# Reading a nanobody interface with an MmcQ/YjbR protein

The target is an MmcQ/YjbR family DNA-binding protein from Cellulomonas: MATWEDVAAAVTALPDTAEPTPRRWTAHGRGLVWERPLRRSDHEALGPDAWPGEIVCVRTPDLDAKDALLASAPDVWFTTPHFHGYPAVLARLERLDADEAAEVVTDGWLSLVPRRTARAWLDAHPEVAPG

The starting nanobody is: QVQLAESGGGLVQPGGSLRLSCSASGGIAIFKVAGWYRQAPGKQRELVASITLRLFEDTNYADSVKGRFTISRDNVEKRVYLEMNNLKPEDTAVYYCNARRYKKEYWGQGTQVTVSS

The target site includes a nonpolar helical patch (Ala65, Ala68, Leu69), acidic Glu103 and Asp107, a stretch from Leu110 to Leu122 mixing leucines and arginines, and a tail ending at Gly131. Both chains are numbered sequentially, without an antibody scheme.

All structures and binding effects here are computed, and none has been measured. Each variant mutates the parent sequence, meaning the best nanobody so far, and replaces it only by ranking higher.

## Contacts across the CDR loops

What follows from V33D, F56H and R101A, where Val33 touches target Pro130, Phe56 lies against target Ala118, Arg119 and Leu122, and Arg101 pairs with target Glu100?

The variant ranks lower. No reliable pose emerges, so lost nonpolar contact and a lost charge pair are only possible explanations.

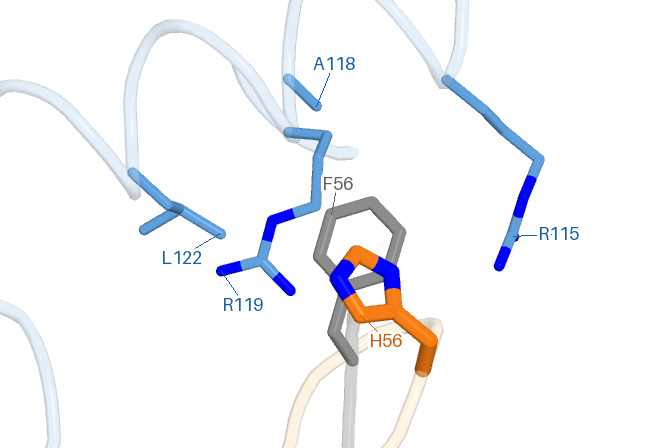
F56H, overlaid on the earlier pose near target Arg115, Ala118, Arg119 and Leu122, with the old side chain gray, the new orange and target residues blue. Only one of the repeated predictions is pictured each time, with dashes for its possible hydrogen bonds; the text follows the consensus of the predictions, so the two can differ.

Binder Ile30 rests on target Ala68 and Leu69, Arg54 pairs with target Asp107, and Tyr102 meets target Glu100 and Glu103. How do I30T, R54S and Y102I fare?

The calculation disfavors them. Smaller side chains may cover these patches poorly, but the pose is too uncertain to tell.

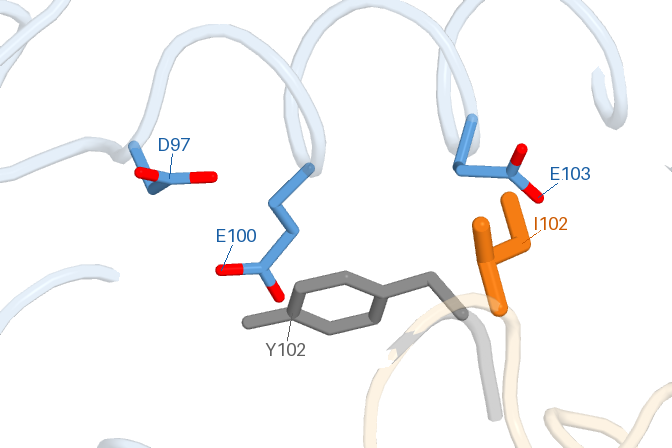
Y102I, overlaid on the earlier pose near target Glu100 and Glu103.

What about A29G, I30L and D58K, when Ala29 touches target Asp64 and Ala65, Ile30 covers target Ala68 and Leu69, and Asp58 pairs with target Arg119?

They are predicted to diminish binding. Leu30 keeps both contacts, but Gly29 only grazes the target and Lys58 finds no stable partner. Reversing the charge beside an arginine plausibly contributes.

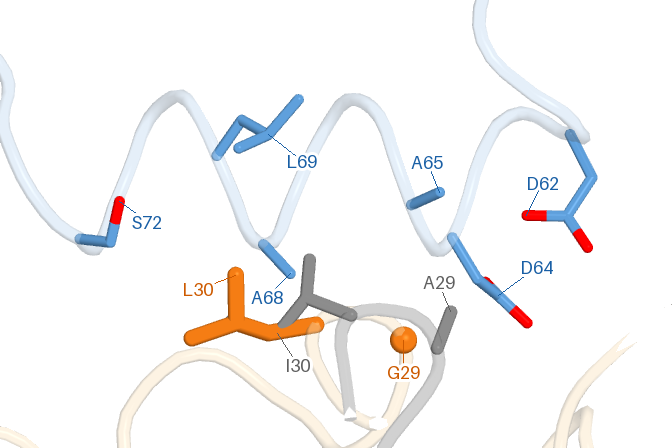
I30L and A29G beside target Asp64, Ala65, Ala68 and Leu69.

R54Y, D58T and R101K alter the salt-bridge partners of target Asp107, Arg119 and Glu100, respectively. What results?

This variant ranks lower. In a shifted pose, Tyr54 touches target Pro61 and Leu110 and hydrogen-bonds to the target's Asp107 backbone. Lys101 keeps its bridge, while Thr58 disengages. The new contacts may not repay those lost.

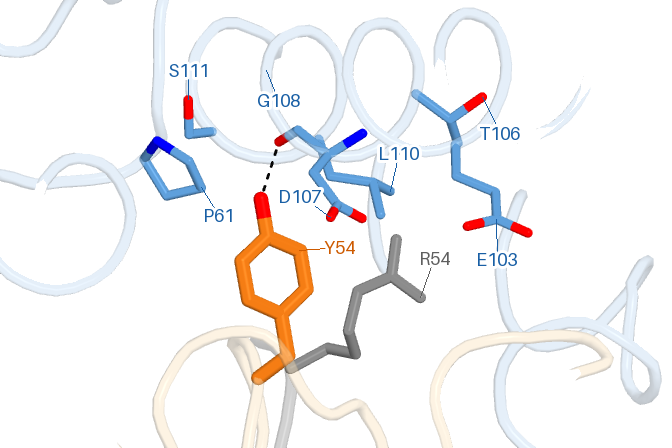
R54Y near target Pro61, Asp107 and Leu110.

How do D58N and Y102R compare with Asp58, which pairs with target Arg119, and Tyr102, which lies on target Glu100 and Glu103?

The pair is disfavored by the calculation. Asn58 makes no lasting contact, and Arg102 touches target Asp99 and Glu103 without bridging to either. One charge pair seems to be surrendered with none gained.

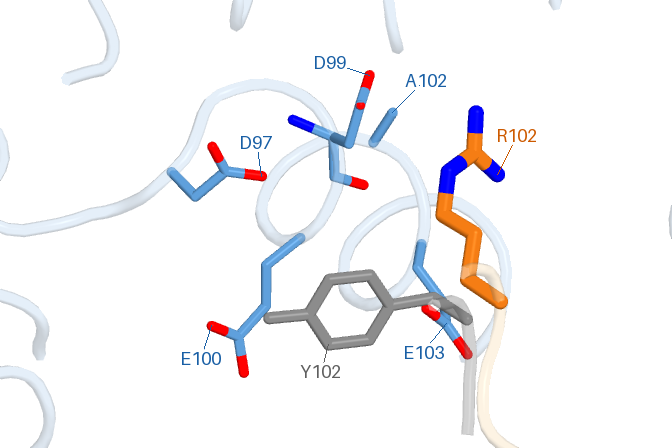
Y102R among target Asp99, Glu100 and Glu103.

## Around the target's Asp107 and Leu110

In CDR2, Leu55 leans on target Arg115. What does L55I do?

It is predicted to boost binding and enters the parent sequence. Ile55 contacts target Leu110 and Ala118, suggesting that its branching suits this nonpolar surface. Binder Lys32 and Arg54 also gain salt bridges to target Glu127, and Tyr102 gains a backbone hydrogen bond with target Glu103.

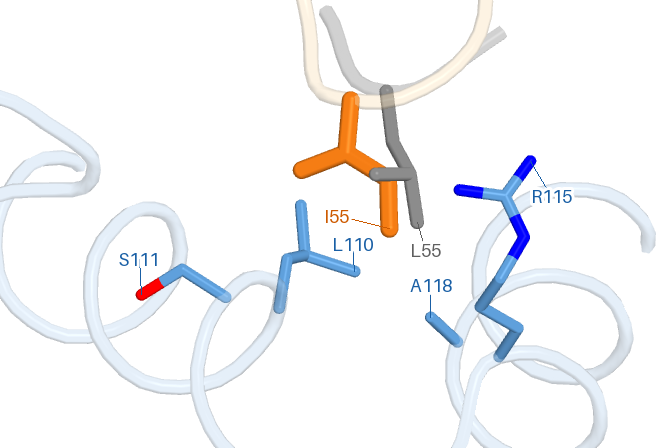
L55I near target Leu110, Arg115 and Ala118.

Binder Lys32 now bridges to target Glu103 and Glu127, and Asp58 to target Arg119. Where do K32H and D58E place the design?

It ranks far lower. The pose moves, and His32 trades both bridges for a hydrogen bond to target Asp107. Glu58 retains its bridge, though its extra length may strain the fit.

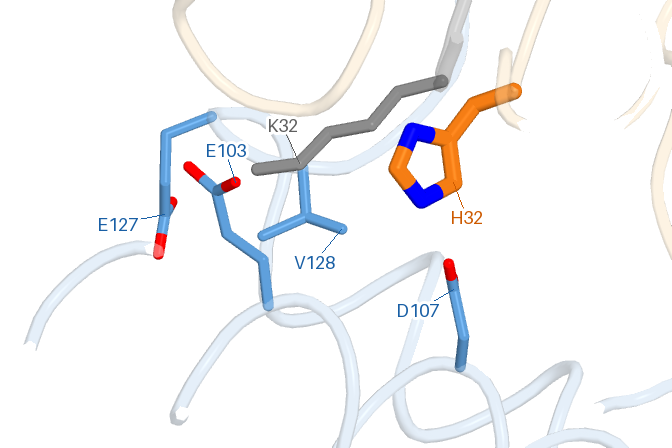
K32H near target Glu103, Asp107 and Glu127.

What happens with K32H alone, replacing the same partner of target Glu103 and Glu127?

The calculation disfavors it. His32 again bonds to target Asp107 in a shifted pose, and binder Arg54 and Lys103 lose bridges to target Glu127 and Asp99. Largely neutral histidine apparently cannot offset the lost charge pairs in this parent sequence. The previous, larger drop suggests that D58E adds its own cost.

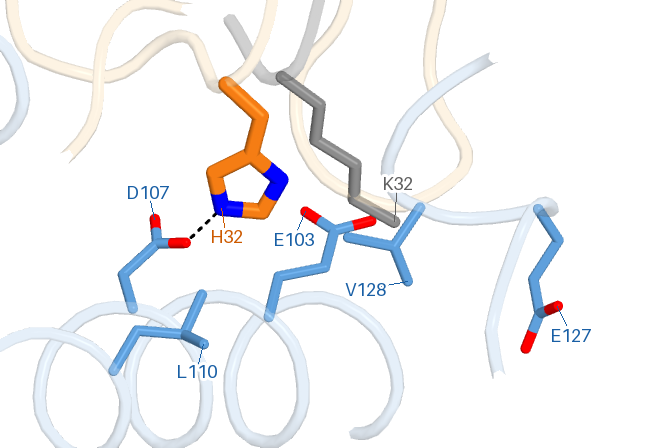
K32H with target Glu103, Asp107, Leu110 and Glu127.

What do R54Y, I55Y and F56Y bring? Arg54 pairs with target Asp107 and Glu127, Ile55 touches target Leu110 and Ala118, and Phe56 spans target Arg115, Ala118, Arg119 and Leu122.

They are predicted to diminish binding sharply. The nanobody shifts, with Tyr54 on target Pro61 and Tyr55 hydrogen-bonded to the target backbone at Leu110 and Ser111. Tyr56 retains only target Arg119. Three adjacent tyrosines may crowd this surface.

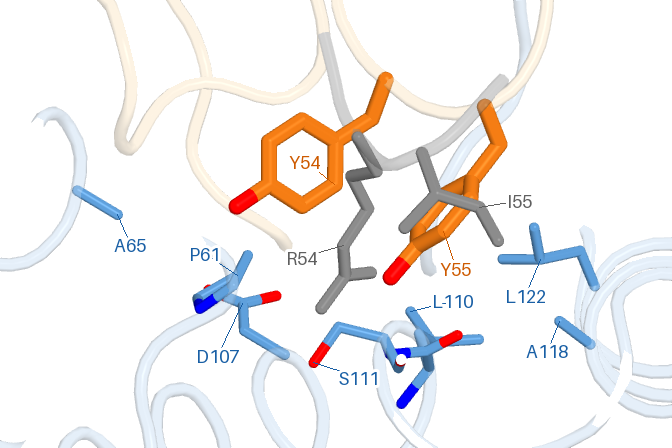
R54Y and I55Y near target Pro61, Leu110, Ser111 and Leu122.

## CDR3 and the neighboring CDR1

How do K32H, R101Y and K104T fare, given that Lys32 pairs with target Glu103 and Glu127, Arg101 pairs with target Glu100, and Lys104 has no regular partner?

The variant ranks much lower. His32 bonds to target Asp107, while Tyr101 lands on target Ala68, Leu69 and Ser72 in an altered pose. Removing three positive charges probably suits this acidic face poorly.

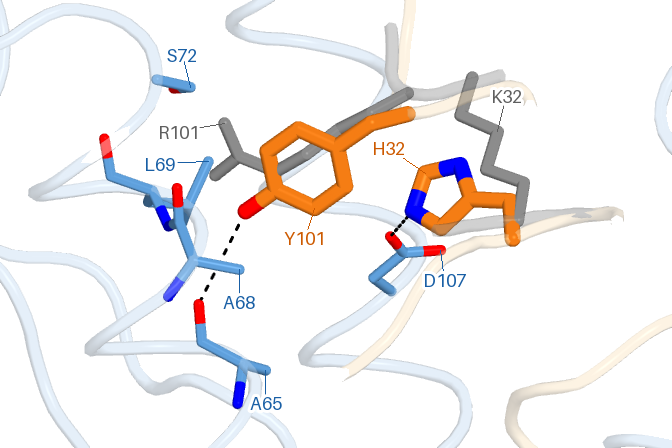
R101Y and K32H near target Ala68, Leu69, Ser72 and Asp107, with the old binder overlaid on the new pose.

Ile55 touches target Leu110 and Ala118, Tyr102 meets target Asp99, Glu100 and Glu103, and Glu105 touches target Pro130. What comes of I55T, Y102H and E105S?

Predicted binding diminishes. His102 hydrogen-bonds to target Glu103, but Thr55 merely brushes the target and Ser105 loses contact. Reduced nonpolar packing at position 55 is one plausible cause.

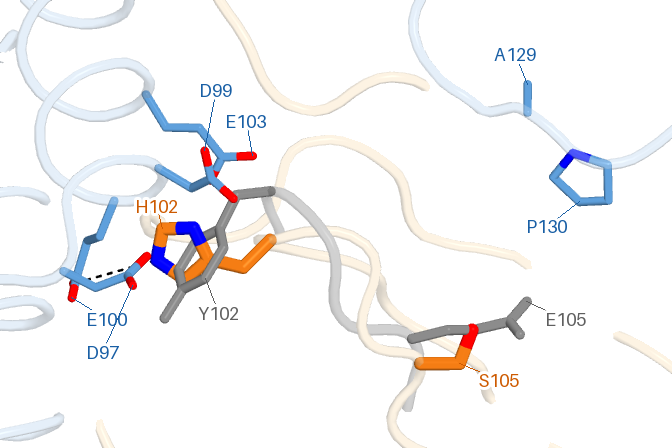
Y102H and E105S near target Glu100, Glu103 and Pro130.

What of A29P and N98I, where Ala29 touches target Asp64 and Asn98 has no persistent contact?

They rank lower. Pro29 loses its contact, and Ile98 scarcely reaches target Pro130. Proline may constrain CDR1 awkwardly, although neither mutation is tested alone.

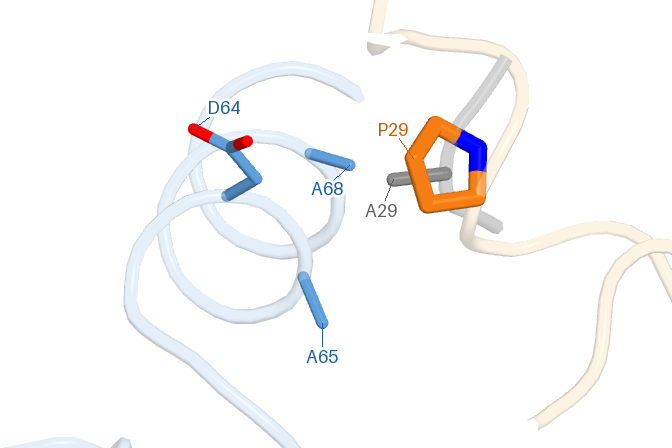
A29P beside target Asp64, Ala65 and Ala68.

## CDR1 and CDR2 along the helices and tail

Ile28 has no stable target contact, Lys32 pairs with target Glu103 and Glu127, and Arg54 pairs with target Asp107 and Glu127 while touching target Leu110. What do I28L, K32H and R54I do together?

The calculation favors them, and all three join the parent sequence. In a shifted pose, His32 bonds to target Asp107 and touches target Val128, Ile54 rests on target Leu110, and Thr52 gains a hydrogen bond to the target's Pro130 backbone. Leu28 remains unengaged.

Since K32H alone ranks lower, context matters. A compact residue at 54 may let histidine settle against the acid and the tail, but a role for I28L cannot be excluded.

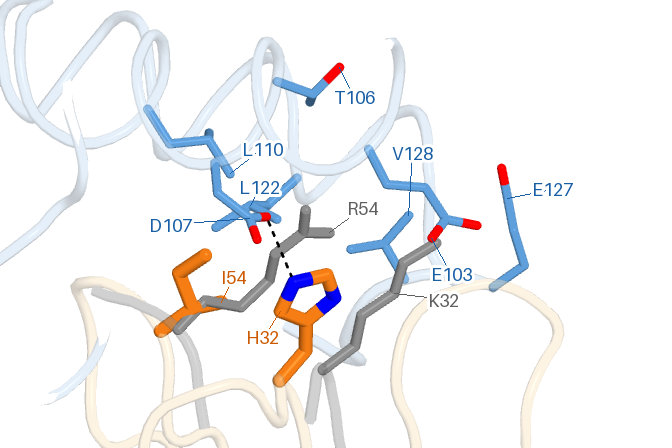
R54I and K32H near target Asp107, Leu110 and Val128.

Asp58 bridges to target Arg119 and touches target Gly131. What is the effect of D58Y?

It is predicted to diminish binding. Tyr58 keeps only the glycine contact, which points to the value of the charge pair.

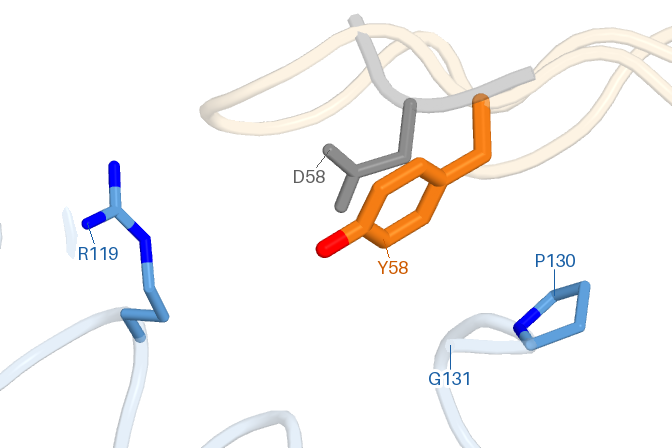
D58Y beside target Arg119, Pro130 and Gly131.

What does A34V do at a position with no sustained target contact?

The ranking is essentially unchanged, so the parent sequence keeps alanine. Val34 also stays out of contact, which probably explains the indifference.

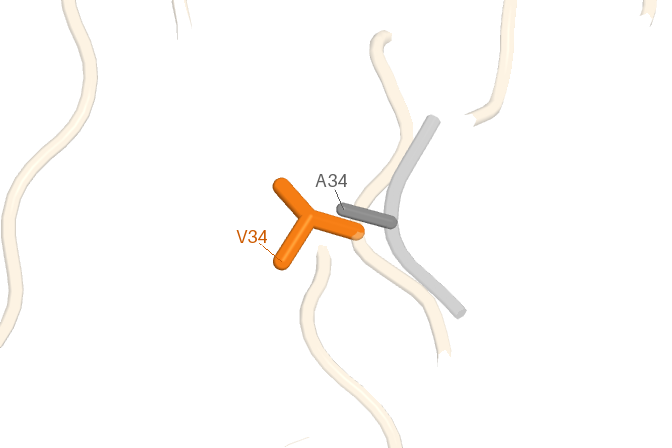
A34V, with no target residue near enough to draw.

Ile30 sits on target Ala68 and Leu69, while Phe31 has no steady partner. How do I30L and F31L fare?

They rank higher and are retained. Leu30 adds target Ala65, Leu31 stays unengaged, and framework Asn60 gains a hydrogen bond to the target's Gly131 backbone. Fuller coverage of the nonpolar patch may help, but neither mutation is isolated, and I30L also appears in an earlier, disfavored combination.

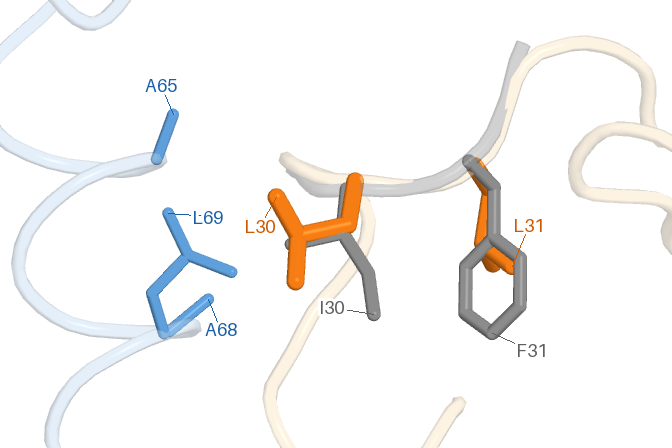
I30L and F31L near target Ala65, Ala68 and Leu69.

## What this target wants

The best design carries I28L, I30L, F31L, K32H, R54I and L55I, and ranks far above the start with a confidently predicted interface: QVQLAESGGGLVQPGGSLRLSCSASGGLALLHVAGWYRQAPGKQRELVASITLIIFEDTNYADSVKGRFTISRDNVEKRVYLEMNNLKPEDTAVYYCNARRYKKEYWGQGTQVTVSS

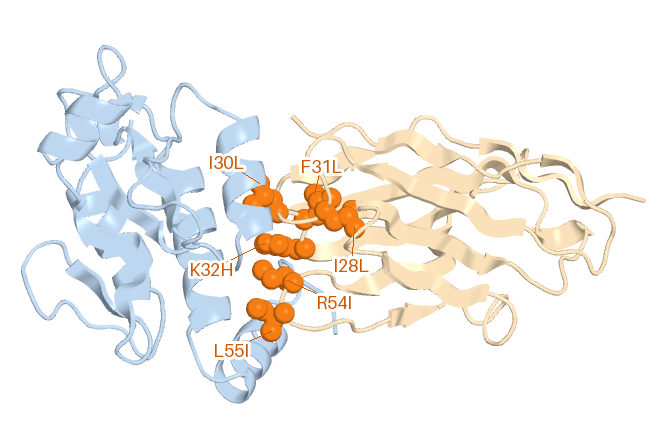
The final complex, with the target pale blue, the binder pale orange and mutated side chains as orange spheres.

The predictions favor aliphatic side chains on the nonpolar patches: Leu30 on target Ala65, Ala68 and Leu69, and Ile54 and Ile55 on target Leu110. Aromatic rings cover broader surfaces, with Phe56 reaching from target Arg115 to Leu122 and Tyr102 lying across target Glu103, Thr106, Asp107 and Val128.

Among polar contacts, they favor the short acid Asp58 opposite target Arg119. His32, Arg101 and Tyr102 converge on target Asp107, although histidine is favored only alongside Leu28 and Ile54. Binder Val33, Asn60 and Arg100 hold the target's tail.

The calculations argue against replacing Asp58, and against combinations that fill CDR2 with tyrosines, make its nonpolar contacts polar, put glycine or proline at 29, or strip positive charge from CDR3.